# Designing a Minibinder for NifZ, One Change at a Time

The target is the nitrogen fixation protein NifZ from Rhodospirillales; the sequence used may be one domain of it.

Target, NifZ: MRRETVNELAGPPVFRPGQKVVARYRVKNDGTFPGRDIGDVLVLKGDLGYVRDVGTFLQQFYVYAVEWVDRGVVVGMRGKELLRPEETAAAPGGRP

Binder, starting design: SYEEEAKRMIKKVKEIASVAPKKVAKILKKIVKYLEKILKGIKEGKIDELIKVAEEMEKEFKKKDLGMGLIFILTIVNNFLLKVISQ

Every structure and every verdict below came from computation; nothing was measured at the bench.

The modelled site on NifZ had two neighboring parts. One was a strand surface rich in hydrophobic residues: the target's F57, L58, F61, V63, A65, V75 and M77. The other was a loop region around the target's D30, T32, P34 and I38. The binder was an 87-residue helical minibinder. Its last helix, running from about M68 onward, supplied most of the contacts: I71 and L74 met the target's F57, F72 sat against A65, V75 and G76, and L70 and I73 reached T32. The backbone of G69 made a hydrogen bond to D30. Helix 1, the loop after it and helix 3 added contacts around the edges.

Each variant was compared with the reference, meaning the best design so far. A variant that was favored became the new reference; otherwise the reference stayed.

## 1. K63D

K63 lay in the loop after helix 3 and had no lasting contact with the target. The change swapped a positive charge for a negative one.

The variant was favored by the calculation and became the new reference. D63 did not touch the target either, so the contacts do not explain the gain.

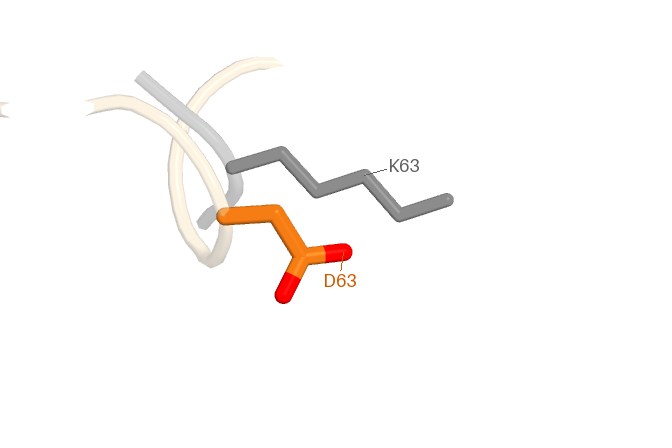
Close-up of K63D, with the old side chain in gray and the new one in orange; no target residue, which would be blue, is close enough to be drawn. Only one of the repeated predictions is pictured each time, with dashes for its possible hydrogen bonds; only those that persist from model to model count as bonds in the text.

## 2. P21V, M68D and N78F

Three changes came together. P21, in the loop after helix 1, rested on the target's G31 and I38. M68, at the start of helix 4, covered M77 and R78. N78, further along that helix, touched L58.

The variant was strongly disfavored, and the reference stayed. V21 kept only a slight contact with I38, while F78 still met L58. D68 came close to the target's E81, and two negative charges repel, which may have been part of the cost. The trial cannot divide the blame among the three.

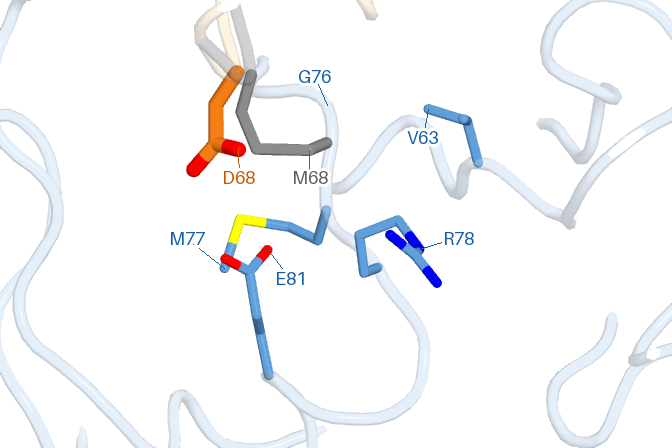
Close-up of M68D, with the target's V63, G76, M77, R78 and E81.

## 3. F61R

The binder's F61, on helix 3, made light contact with the target's F57 and L58. This change replaced its aromatic ring with a long, charged side chain.

The calculation disfavored it, so the reference was kept. R61 still lay against L58 but no longer met F57, and neighboring K62 lost its contact with Q60. A likely reason is that a charged group is a poor substitute for a hydrophobic one beside F57 and L58.

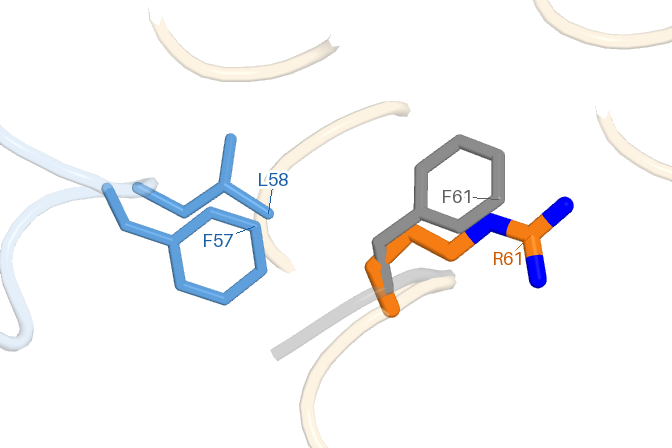
Close-up of F61R, with the target's F57 and L58.

## 4. I73P

I73 sat within helix 4, with its side chain against the target's T32. The change put a proline there.

This variant was strongly disfavored and was dropped. P73 had no lasting contact, and the damage spread: L66 came away from F57, and G69 lost its backbone hydrogen bond to D30. Proline fits poorly inside a helix, so a disturbed helix 4 is the probable cause.

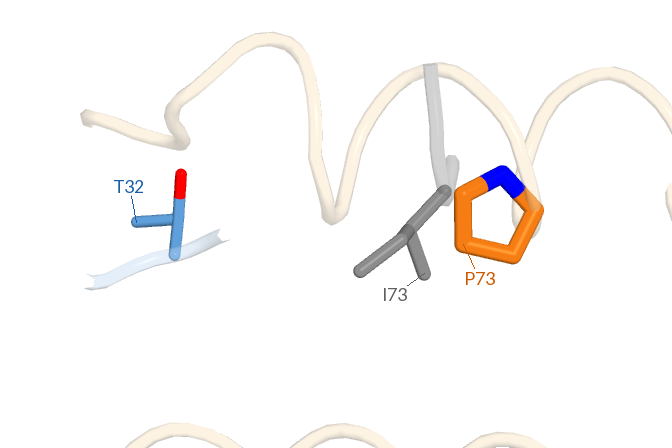
Close-up of I73P, with the target's T32.

## 5. F72L

F72, on helix 4, lay against the target's A65, V75 and G76. Leucine kept the position hydrophobic but removed the ring.

The variant was disfavored, and the reference did not change. L72 touched the same three residues, and the backbone of L70 even gained a hydrogen bond to D30. The list of contacts therefore does not account for the loss; leucine's smaller, non-aromatic side chain may simply have covered this surface less well.

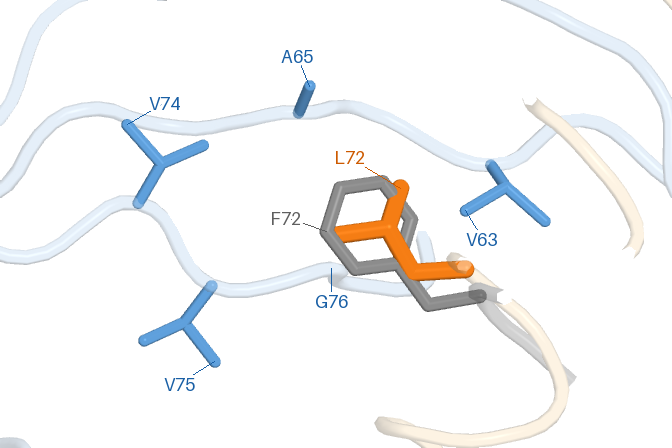
Close-up of F72L, with the target's V63, A65, V74, V75 and G76.

## 6. F61M

Here the binder's F61, with its light contact to the target's F57 and L58, became methionine, which is also large and hydrophobic but flexible and without a ring.

The calculation saw no real difference, and the reference was retained. M61 touched the same two residues just as lightly. Size and hydrophobicity seem to have been enough here without aromaticity.

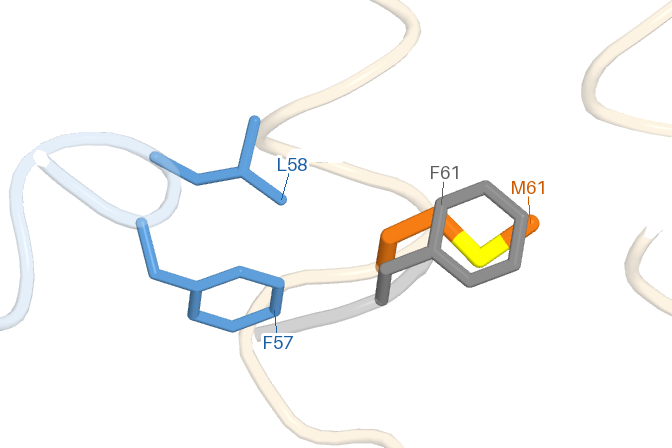
Close-up of F61M, with the target's F57 and L58.

## 7. F61V

The same position was tried with valine, hydrophobic like phenylalanine but much shorter.

This one was disfavored and not carried forward. V61 rested on L58 but lost F57, and K62 again lost Q60. Valine is probably too small to serve both target residues.

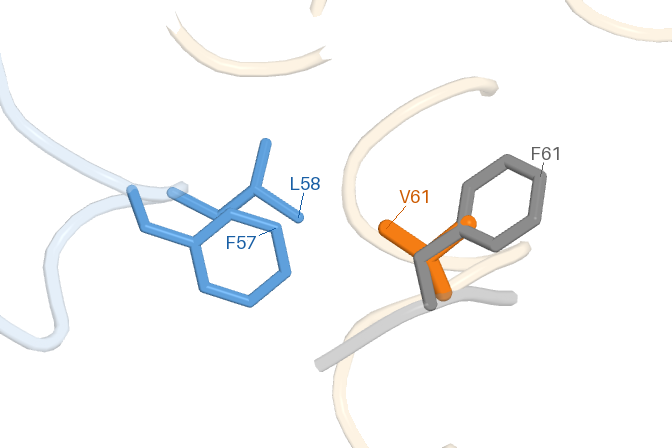
Close-up of F61V, with the target's F57 and L58.

## 8. E58I, F61P and G69L

This variant joined three changes. E58, on helix 3, lightly touched the target's L58, Q59 and Q60. F61 had its usual light contact with F57 and L58. G69 gave the backbone hydrogen bond to D30.

The combination was strongly disfavored, leaving the reference in place. The model did not settle on a dependable placement, so no new contacts can be described. Proline within helix 3 is a plausible problem, as is a bulky side chain in place of glycine, but nothing here separates them.

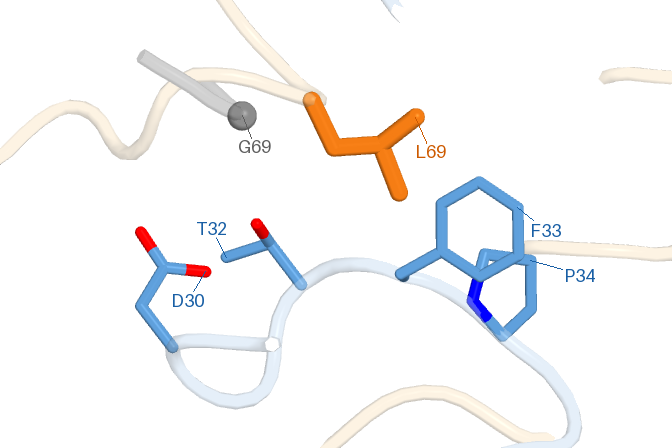
Close-up of G69L, with the target's D30, T32, F33 and P34.

## 9. F61S, L66Q and I73V

Three hydrophobic positions changed at once: F61 beside the target's F57 and L58, L66 in the loop before helix 4 against F57, and I73 on T32. Serine and glutamine are polar; valine is a slightly smaller relative of isoleucine.

The calculation strongly disfavored the set, and the reference held. Again the predicted placement was too uncertain to read contacts from. Losing two hydrophobic side chains near F57 is a reasonable suspect, though the share of each change is unknown.

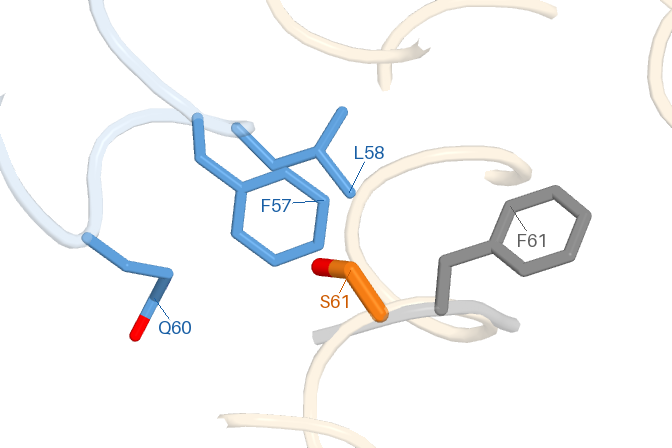
Close-up of F61S, laid onto the earlier design's pose, with the target's F57, L58 and Q60.

## 10. I71V

I71, on helix 4, sat against the target's two phenylalanines, F57 and F61. Valine is one carbon shorter and has a similar character.

The result was level with the reference, which was kept. V71 held both phenylalanines, so the small loss of size appears to have mattered little.

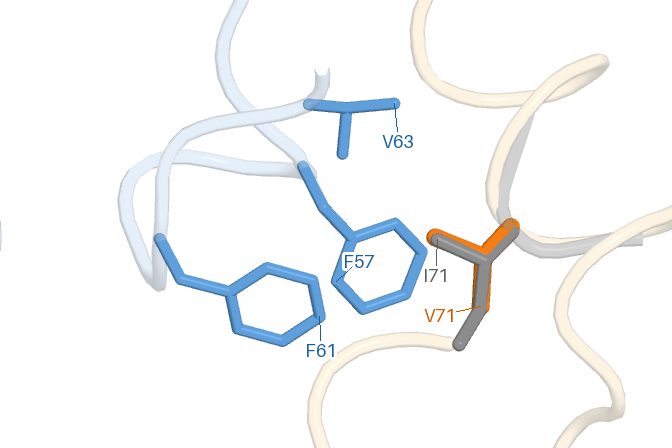
Close-up of I71V, with the target's F57, F61 and V63.

## 11. L74I

L74, one helical turn or so after I71, lay against the target's F57. Isoleucine has the same size but a different branching.

The variant was favored and became the new reference. I74 kept F57 and added L58, while the side chain of N79 gained a hydrogen bond to the backbone of T56. These extra contacts may explain the improvement.

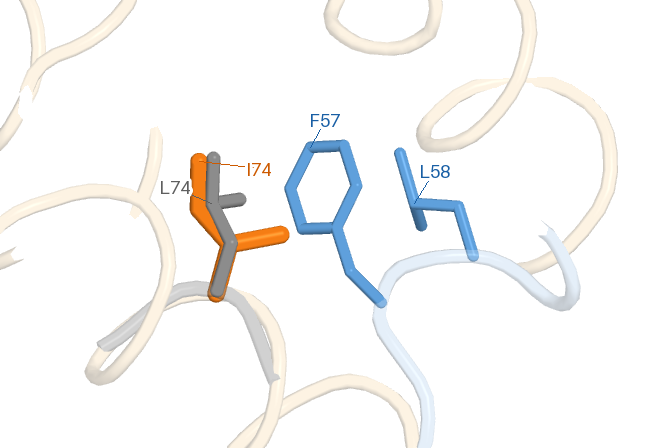
Close-up of L74I, with the target's F57 and L58.

## 12. P21V, F61K and L82I

P21 rested on the target's G31 and I38, F61 lightly on F57 and L58, and L82, late in helix 4, lightly on Q59. All three were replaced together.

The calculation strongly disfavored this variant, and it was set aside. With no trustworthy placement, the new contacts are unknown. A charged lysine at 61 would suit a hydrophobic neighborhood poorly, but the other two changes cannot be cleared.

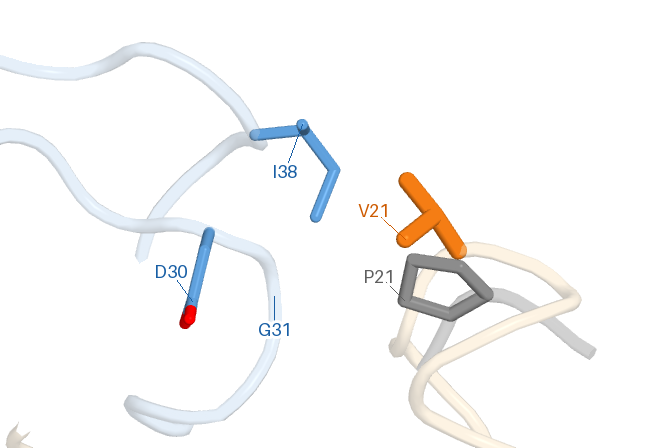
Close-up of P21V, with the target's D30, G31 and I38.

## 13. F72Y

F72 now touched the target's A65, V74, V75 and G76. Tyrosine kept the ring and added a hydroxyl group.

It came out even with the reference, which remained. Y72 still met A65 and G76 but lost V74 and V75. Keeping an aromatic side chain probably preserved most of what mattered.

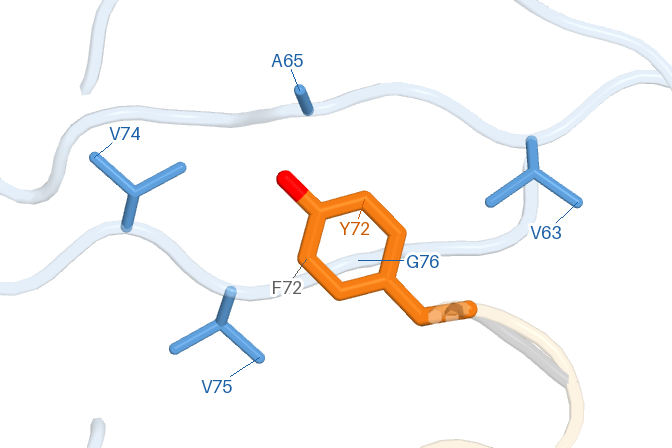
Close-up of F72Y, with the target's V63, A65, V74, V75 and G76.

## 14. K12H, V19Q and L66V

K12, on helix 1, had no lasting contact. V19, near the end of that helix, sat on the target's P34, and L66 on F57. All three changed.

The calculation rated the variant about equal to the reference, so it was not adopted. Q19 kept P34, and its side chain made a hydrogen bond to the backbone of G35. V66, however, lost F57, and K62 lost Q60. Gains and losses may have cancelled, but the trial cannot show it.

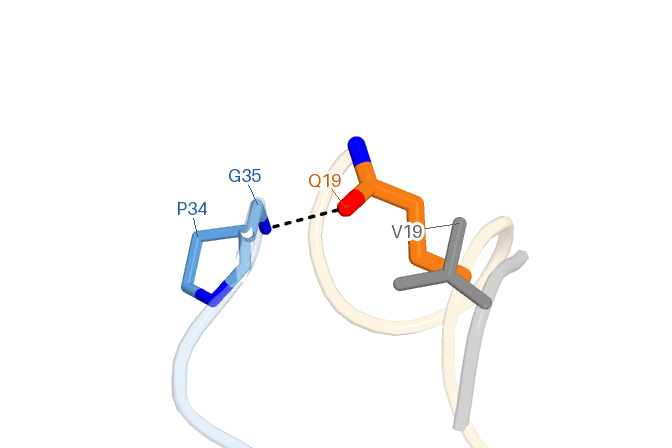
Close-up of V19Q, with the target's P34 and G35.

## 15. G67P

G67, in the loop just before helix 4, grazed the target's D30. Proline is larger and more rigid.

The outcome matched the reference, and the change was not kept. P67 rested more firmly on D30 and M68 gained V63, but F72 lost V74. A loop position seems able to accept proline here.

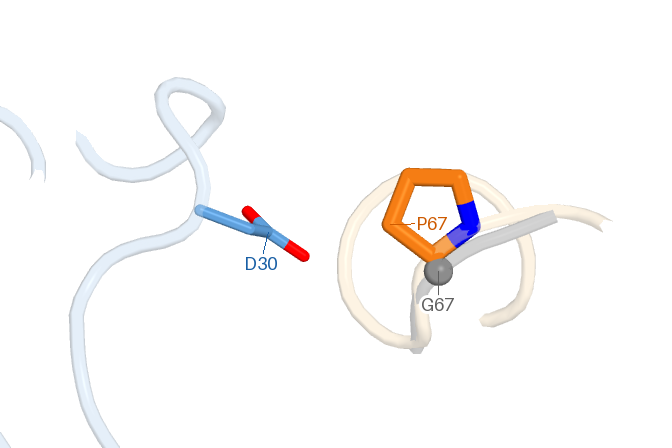
Close-up of G67P, with the target's D30.

## 16. V24I, K43E and N78D

V24, on helix 2, lightly touched the target's D30 and T32. K43, also on helix 2, made no lasting contact. N78, on helix 4, met L58.

The trio was favored and became the new reference. I24 added a light touch on G31, E43 remained free of the target, and D78 stayed on L58. So little changed at the interface that the contacts do not explain the gain, and no single change can claim it.

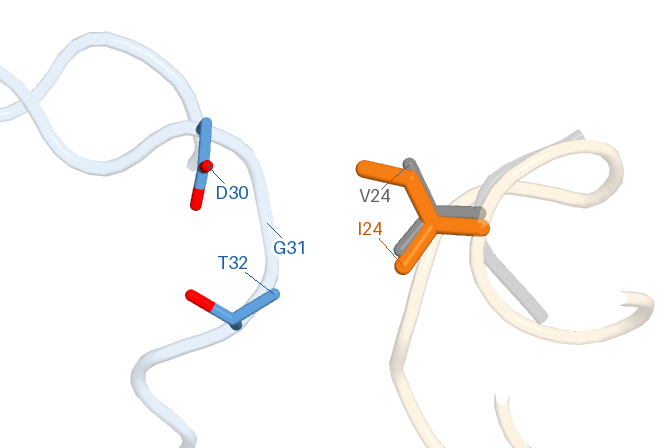
Close-up of V24I, with the target's D30, G31 and T32.

## 17. G69R

G69 had no side chain to offer, but its backbone made a hydrogen bond to the target's D30. Arginine brought length and a positive charge.

The variant was disfavored, and the reference stood. R69 lay against V27 and D30, its side chain made a hydrogen bond to the backbone of G76, and I24 rested more firmly on T32. In exchange, the backbone bond to D30 disappeared, F72 lost V74 and I73 lost T32. The bulk of arginine probably disturbed its neighbors more than its new contacts repaid.

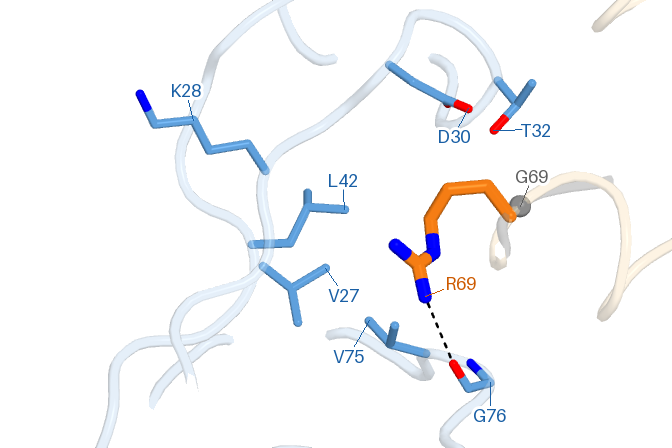
Close-up of G69R, with the target's V27, K28, D30, T32, L42, V75 and G76.

## The final design

The best design was the reference after V24I, K43E and N78D, which also carried K63D and L74I. Overall, the calculation strongly favored it over the starting design.

Binder, final design: SYEEEAKRMIKKVKEIASVAPKKIAKILKKIVKYLEKILKGIEEGKIDELIKVAEEMEKEFKDKDLGMGLIFIITIVDNFLLKVISQ

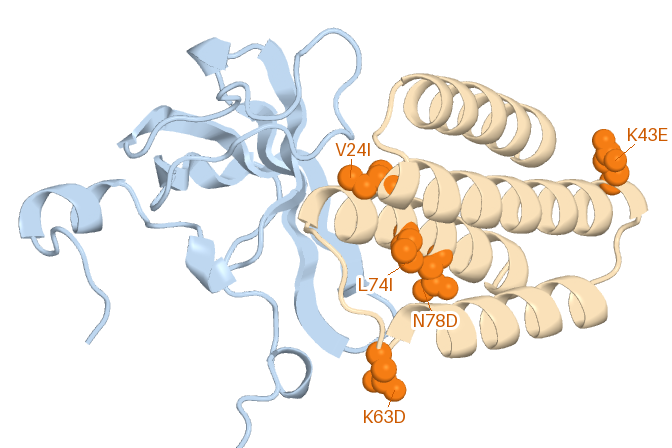
The whole final complex, with the target in pale blue, the binder in pale orange, and the side chains that differ from the start as orange spheres.

## What this target wants from a binder

The predictions favor a helix 4 that lays hydrophobic side chains across the target's strand surface. Positions 71 and 74 serve F57 and its neighbors: isoleucine or valine did equally well at 71, and isoleucine was preferred to leucine at 74. Position 72 calls for an aromatic side chain, since tyrosine matched phenylalanine and leucine did not. On helix 3, position 61 needs a large hydrophobic side chain. Phenylalanine and methionine were equivalent, while valine and arginine were worse.

Near D30, glycine at 69 looks best. Arginine there was disfavored even with new contacts, and leucine appeared only in a failed combination. Position 73 should stay free of proline.

Other lessons are less certain. An acid at 68 would sit near the target's E81 and is best avoided, though it was tested only alongside other changes. P21V occurred in two strongly disfavored sets and was never tried alone. At 66, valine was tolerated within a set, while glutamine belonged to one that failed. Finally, K63D shows that a change away from the interface can still matter to the prediction, even when the contacts give no reason.